The target is a NadR/Ttd14 AAA domain-containing protein from Flavobacteriaceae.

Target sequence: MHNLPKKYVITGAPGTGKTTLINLLKDTIPCMDEVSRRVIINEQENNSNGMPWEDINRFTELVFKLTSKELLNISTQICDRSLLDLEAYLTVANKPTPKYLQEFPYKEVYHKKVFFAPTWFDIYCKDAQRLQEFEYCLTLEKALLAQYIKKGFEIIMLPKTSASIRKKLILETIV

Starting nanobody, numbered sequentially along the chain: DVQLQASGGGSVQAGGSLRLSCVASQNTSDFMLSGWYRQVPGSQRERVALILGESASYAGSVEGRFTISRDNAKNSIYLQMNNLKPEDSAVYYCRAYLRSNYWGQGTQVTVSS

The two are predicted to dock like this:
């Protein structure tokens, strides 16, 4: 039986260059995509209400179920976000954390080192109408950091630079 | 609710073997995570061996000596402990995660010199 390696997490608020970075990493190392968009699309196509703006509790449970299943893939080495991000989303939405997240074995599944893509004004906000969106991303960034620190993870802040340089740093860290 | 019943502990001389059993009240194939932890009085409970999906992992101190296995037909999780050492003496607890954590009551393992 193969020894199960813990999976590294890359997380951060939206608009931090994380998607570009994950796509570059996929050329080199097995990555697991976040499932939130797929859940939203499936719920909309089925005329269901499991979108975070309609029923965040249903959305959270659907993301949990799908992510939990995909986490069993032994080949995956890097995750685009973790289930702990769901706790941050609930905190920002002023909703309680369900027991299945509170008791989830995060430290048994995820590597202790977490790569964090910081909110970056130049990359995110190009006009004044996006200032409110930027402030939301700062709020989410704080909630994400708080959750990972609370659970005892070691945060590695990614530099505000190109995806290629970020990829090199990540690969050198996980070796 | 899931009920876990641990058994198989006892006293053995160093170099000996024991097999721990954990019987679950429902199908063990449903558990995302299951495994064994151990605790000596005054210390934190520590991971010994886990099954996540179809893969196992071990604490470095027991790797090569202990083997975790699962028999879904018997709803049971086992820990085969070989070449036991006095430092393996502890209360051993089985754990299962299925949307919640469930713990067995523990079984004492005592390894004498």
């Amino acid at each position: 039986m193969h020894n199960l390696p813990k999976k590294y997490v890359i997380t951060g608020a939206p608009g931090t260059g994380k998607t570009t970075l994950i796509n570059l990493l996929k050329d080199t190392i097995p990555c697991m995509d976040e499932v939130s968009r797929r859940v939203i699309i499936n719920e909309q196509e089925n005329n269901s209400n499991g979108m975070p703006w309609e029923d965040i509790n249903r959305f959270t449970e659907l993301v949990f179920k799908l992510t939990s299943k995909e986490l069993l893939n032994i080949s995956t080495q890097i995750c685009d976000r973790s289930l702990l991000d769901l706790e941050a989303y609930l905190t920002v939405a002023n909703k309680p954390t369900p027991k299945y997240l509170q008791e989830f074995p995060y430290k048994e599944v995820y590597h202790k080192k977490v790569f964090f893509a910081p909110t970056w004004f130049d990359i995110y906000c190009k006009d004044a109408q996006r200032l409110q969106e930027f402030e939301y991303c700062l709020t989410l960034e704080k909630a994400l950091l708080a959750q990972y620190i609370k659970k005892g993870f070691e945060i590695i802040m990614l530099p505000k630079t190109s995806a290629s340089i970020r990829k090199k740093l990540i690969l050198e860290t996980i070796v | 609710d899931v009920q876990l019943q641990a058994s198989g502990g006892g006293s053995v001389q160093a170099g000996g073997s024991l097999r721990l059993s954990c019987v679950a009240s429902q199908n063990t194939s449903d558990f995302m995570l299951s495994g064994w932890y151990r605790q000596v009085p005054g210390s934190q409970r520590e991971r010994v061996a886990l099954i996540l999906g179809e893969s196992a992992s071990y604490a470095g101190s027991v790797e090569g000596r202990f083997t975790i296995s699962r028999d879904n037909a018997k709803n049971s999780i086992y820990l085969q402990m070989n070449n036991l050492k006095p430092e393996d003496s502890a209360v051993y607890y089985c754990r299962a995660y299925l949307r919640s954590n469930y713990w067995g009551q523990g079984t004492q393992v005592t390894v004498s010199s």

Every structure, gain and loss described here is a computational estimate, not a measurement.

The first mutant, Y97K+S100L, is predicted to bind worse than the starting design, which remains the baseline. In the binder's CDR3, Y97 rests against target F64, E103, F104 and P105 and hydrogen-bonds to the backbone of target Y100. The mutant docks differently, with K97 against target E108, and L100 loses serine's faint contact with target K99 and E103. Taking a ring out of an aromatic patch is the likelier cause, though neither change is tested alone.

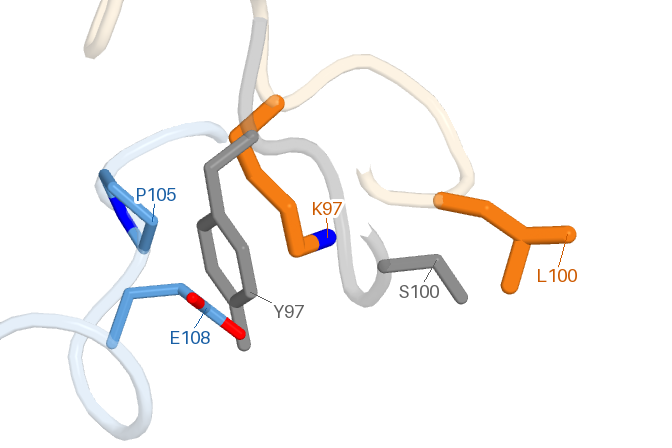
Y97K+S100L near target P105 and E108, with the old binder laid onto the new pose, old side chains in gray, new ones in orange and target residues in blue. Only one of the repeated predictions is pictured each time, with dashes for its possible hydrogen bonds; the text counts only contacts that most of the models share.

With G53M+R99T, predicted affinity decreases sharply. Binder G53, in CDR2, only grazes target L72, while R99 in CDR3 forms a salt bridge with target E61 and leans on target Y100. The mutant has no reliable pose to inspect, but a short, neutral threonine cannot keep that charge pair.

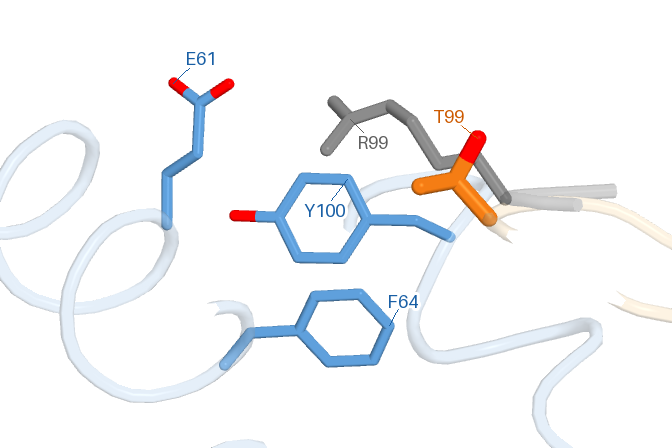
R99T with target E61, F64 and Y100.

G53K+E54D, both in CDR2, is inferior by the score. Lysine brushes target L72 just as glycine does, and the shorter aspartate loses a marginal contact with target M1. These small differences do not explain the decline.

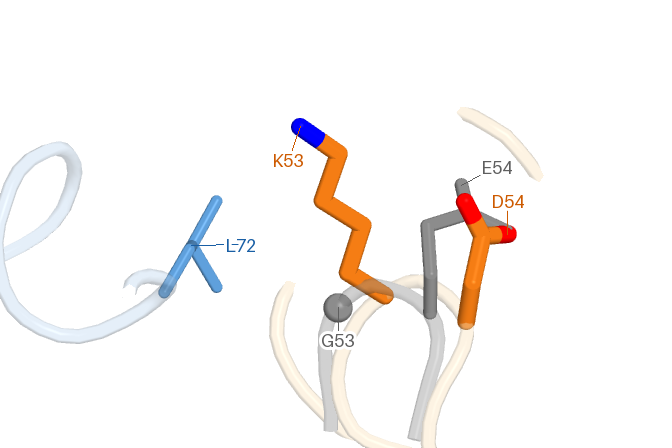
G53K+E54D beside target L72.

L52N+S100I is expected to be a much weaker binder. In the baseline, CDR2's L52 nestles against target L4 and L72, while binder S100 hardly reaches the target. The mutant cannot be placed with confidence, but polar asparagine is probably a poor partner for two leucines.

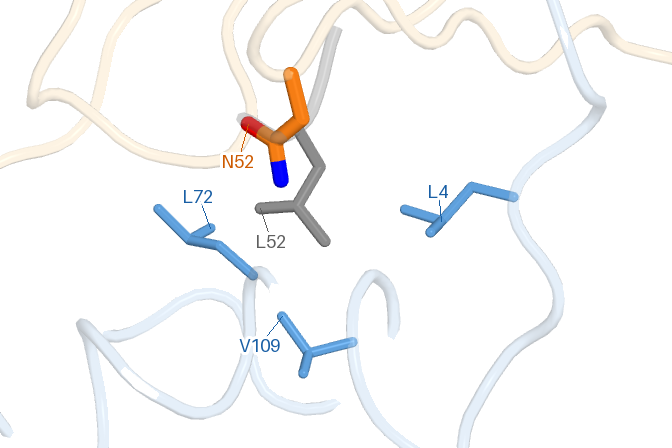
L52N laid onto the baseline pose, with target L4, L72 and V109.

Predicted binding is also far weaker for L33D+Y97G. Binder L33, in CDR1, lies against target P105 and E108, so aspartate would bring one negative charge close to another. Glycine, meanwhile, removes the entire Y97 side chain from its patch around target F64 and F104. Either could hurt, and no dependable pose emerges.

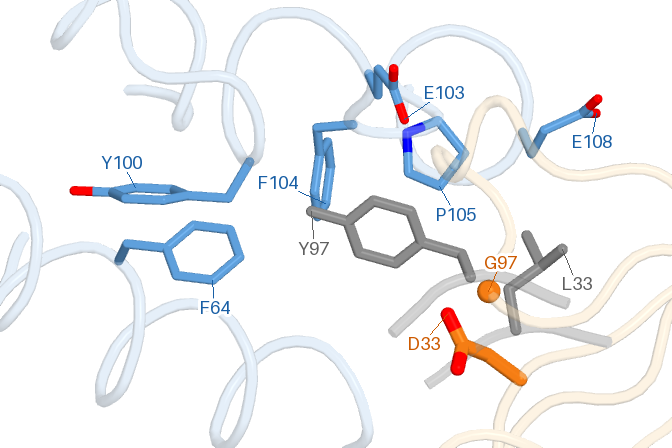
L33D+Y97G laid onto the baseline pose, with target F64, Y100, E103, F104, P105 and E108.

S55T+S100A is predicted to bind better and becomes the baseline. In CDR2, threonine keeps serine's contact with target L4 and, with an extra methyl group, also reaches I74. In CDR3, A100 settles against target K99. Nearby, binder A56 gives up its contact with target M1 and its backbone hydrogen bond to L4, while binder S57 and E63 pick up L4 and M1, respectively. A little more nonpolar packing may explain the gain, but the credit cannot be divided between the changes.

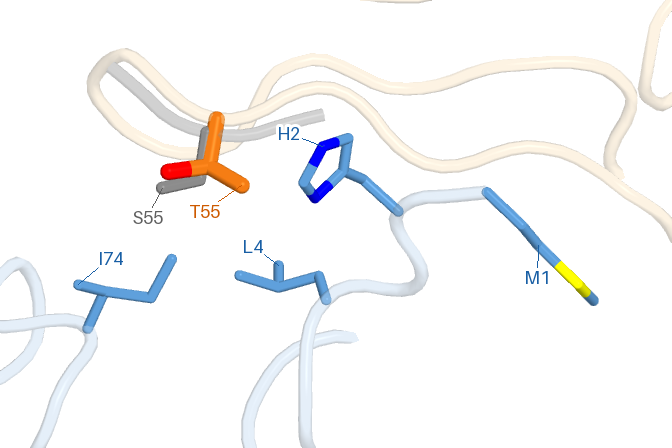
S55T with target M1, H2, L4 and I74.

Against this new baseline, A56T+Y97F is far inferior by the score. Binder position 56 skims target H2 and L4 before and after. Phenylalanine keeps all of tyrosine's packing partners but lacks the hydroxyl that bonds to the backbone of target Y100. That bond is the visible loss, suggesting that the ring alone is not enough, although A56T may contribute.

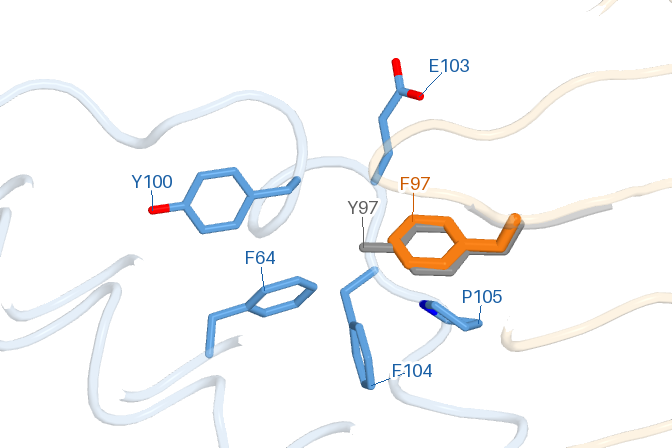
Y97F among target F64, Y100, E103, F104 and P105.

Predicted affinity decreases with L33I+S57Y. Isoleucine still meets target P105 and E108, and the tyrosine in CDR2 extends from target L4 to N3 and P5. The surroundings rearrange: binder R47 gains target M1 and a salt bridge to E108, and binder L50 shifts from E108 to L4. At the same time, binder M32 loses target S68, and binder L52 loses L4. The new contacts apparently do not make up for the disturbed packing.

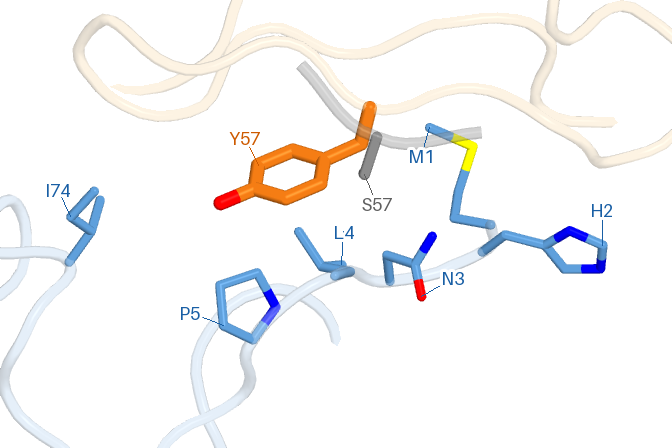
S57Y with target M1, H2, N3, L4, P5 and I74.

L52H+N101R is predicted to bind much worse. Binder L52 now sits among target L4, L72 and V109, and N101 in CDR3 is tied to target E103 by hydrogen bonds involving each partner's backbone. The mutant's pose is uncertain. Histidine may suit the greasy site as poorly as asparagine seems to, and a long arginine could upset the bonds to E103.

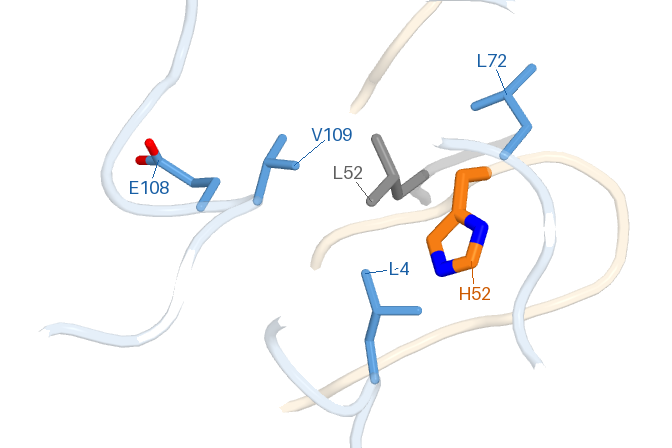
L52H laid onto the baseline pose, with target L4, L72, E108 and V109.

For Y58N+R99S, predicted binding is weaker. Position 58 in CDR2 stays at the fringe, near target H2. Serine at binder position 99 loses the salt bridge to target E61 and only brushes target K99 and Y100. Binder R47 gains a salt bridge with target E108, which seems insufficient compensation.

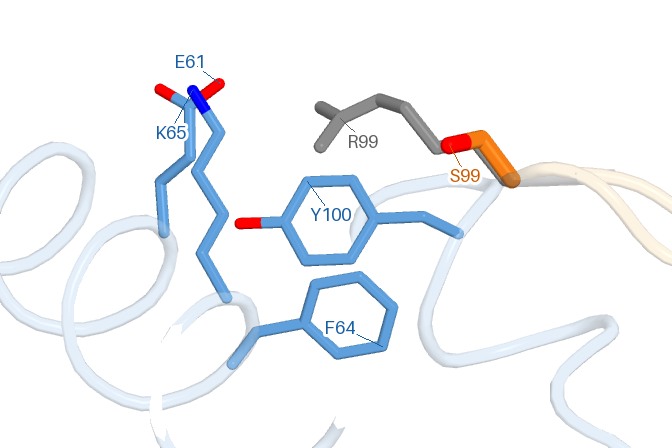
R99S with target E61, F64, K65 and Y100.

L33I+Y97F brings a large decrease in predicted affinity. Binder I33 holds target P105 but lets go of E108, and F97 again cannot bond to the backbone of target Y100. Binder M32 and S57 also slip off target S68 and L4, respectively. Both mutants containing Y97F fall a long way, which strengthens the case for the hydroxyl without isolating it.

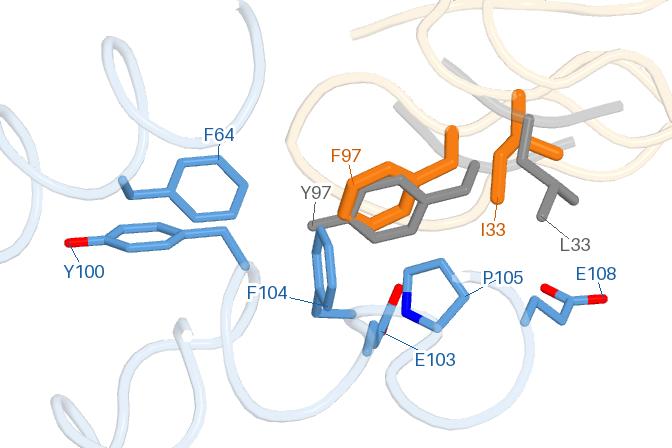
L33I+Y97F with target F64, Y100, E103, F104, P105 and E108.

R95L+R99P is expected to be a far weaker binder. These CDR3 arginines form salt bridges in the baseline, R95 with target E108 and R99 with target E61. No trustworthy pose is available, but neither replacement carries a charge, and proline may also distort the loop.

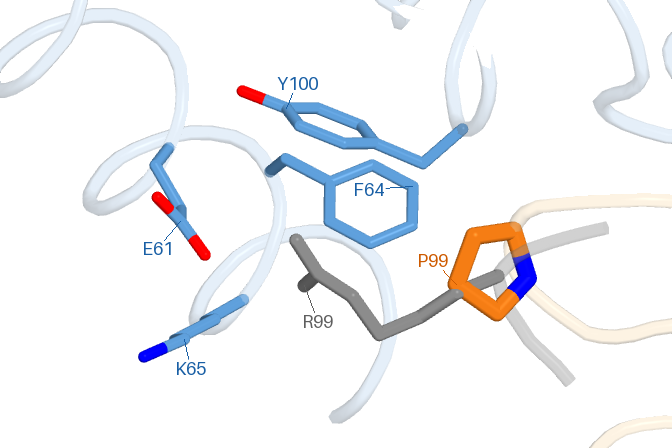
R99P laid onto the baseline pose, with target E61, F64, K65 and Y100.

With M32F+A56V, predicted affinity increases, and both changes join the baseline. In CDR1, phenylalanine keeps methionine's contacts with target S68, L71, L72 and F104 and adds P105 and V109, plausibly filling this mostly hydrophobic surface more completely. Binder V56 lies against target M1 and forms backbone hydrogen bonds with H2 and L4, in keeping with valine's preference for extended strands. Binder S57 and E63 lose their packing against that stretch. Either change, or both, could drive the gain.

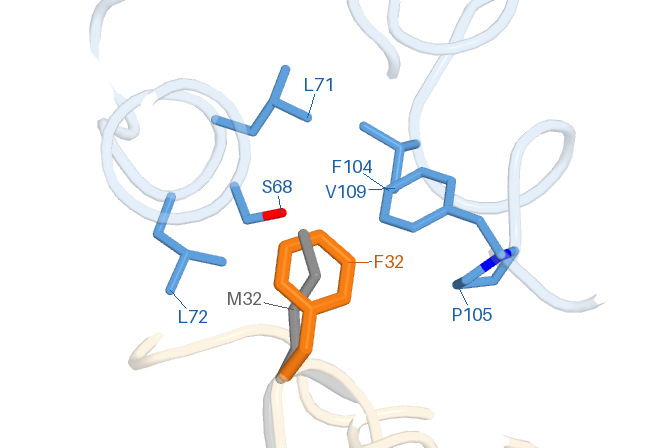
M32F with target S68, L71, L72, F104, P105 and V109.

L50H+T55G is superior by the score and is carried forward too. Histidine takes over leucine's place in CDR2 against target E108, where a polar ring may be a better neighbor for the acid. Glycine gives up most of threonine's contact with target L4 and I74, yet binder E54 gains a backbone hydrogen bond with target H2, and framework R70 meets target M1. Glycine's flexibility may let the backbones pair more closely, though the two changes are not separated.

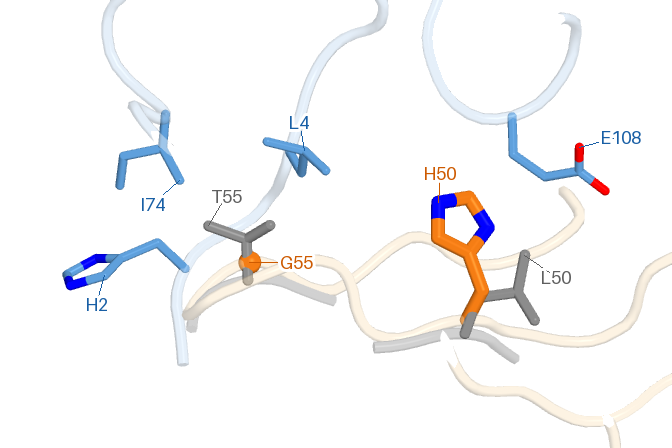
L50H+T55G with target H2, L4, I74 and E108.

S57L+N101G is predicted to bind far worse, leaving the baseline as it is. Binder S57 makes only glancing contact with target L4, whereas N101 both rests on and hydrogen-bonds to target E103. Without a convincing pose the explanation is tentative: glycine may loosen the hold on E103, and leucine may crowd the target's N-terminal stretch.

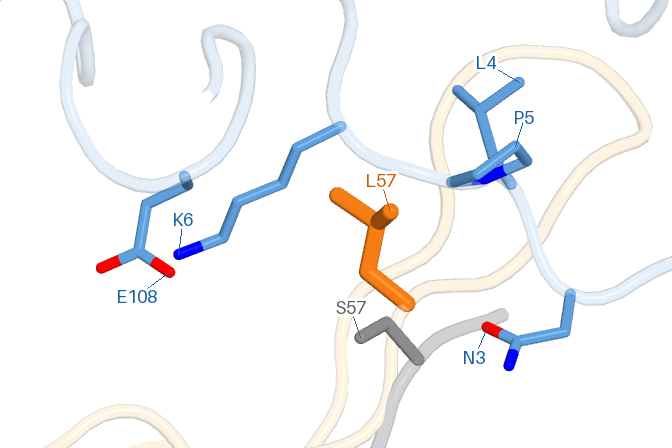
S57L with target N3, L4, P5, K6 and E108.

The best design overall carries M32F+L50H+S55G+A56V+S100A. Its interface is modelled with confidence, and its predicted binding is far stronger than that of the starting nanobody.

Final sequence: DVQLQASGGGSVQAGGSLRLSCVASQNTSDFFLSGWYRQVPGSQRERVAHILGEGVSYAGSVEGRFTISRDNAKNSIYLQMNNLKPEDSAVYYCRAYLRANYWGQGTQVTVSS

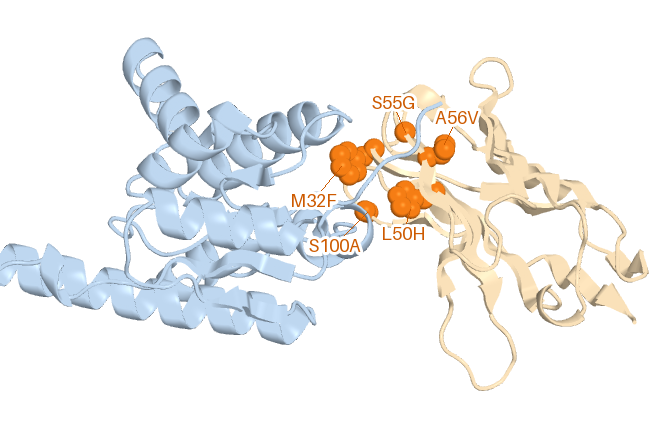
The final complex, with the target in pale blue, the binder in pale orange and side chains that differ from the start as orange spheres.

For this target, the predictions favor hydrophobic packing backed by well-placed polar contacts. The packing comes from an aromatic residue at binder position 32 against target L71, L72 and F104, a leucine at 33 against target P105, and another at 52 against target L4 and L72. In CDR3, they favor tyrosine at 97, with both ring and hydroxyl, arginines at 95 and 99 for target E108 and E61, and asparagine at 101 for target E103. Binder Y37 adds a hydrogen bond to E108, with H50 packed beside the same acid.

The predictions also favor a CDR2 that pairs its backbone with the target's N-terminus, here with glycine at 55 and valine at 56, and a small alanine at binder position 100. Because the changes come in pairs, these individual preferences are inferences. They argue against polar residues at binder position 52, an acid at 33, bulky side chains at 53, 57 or 100, and any replacement of R95, Y97, R99 or N101.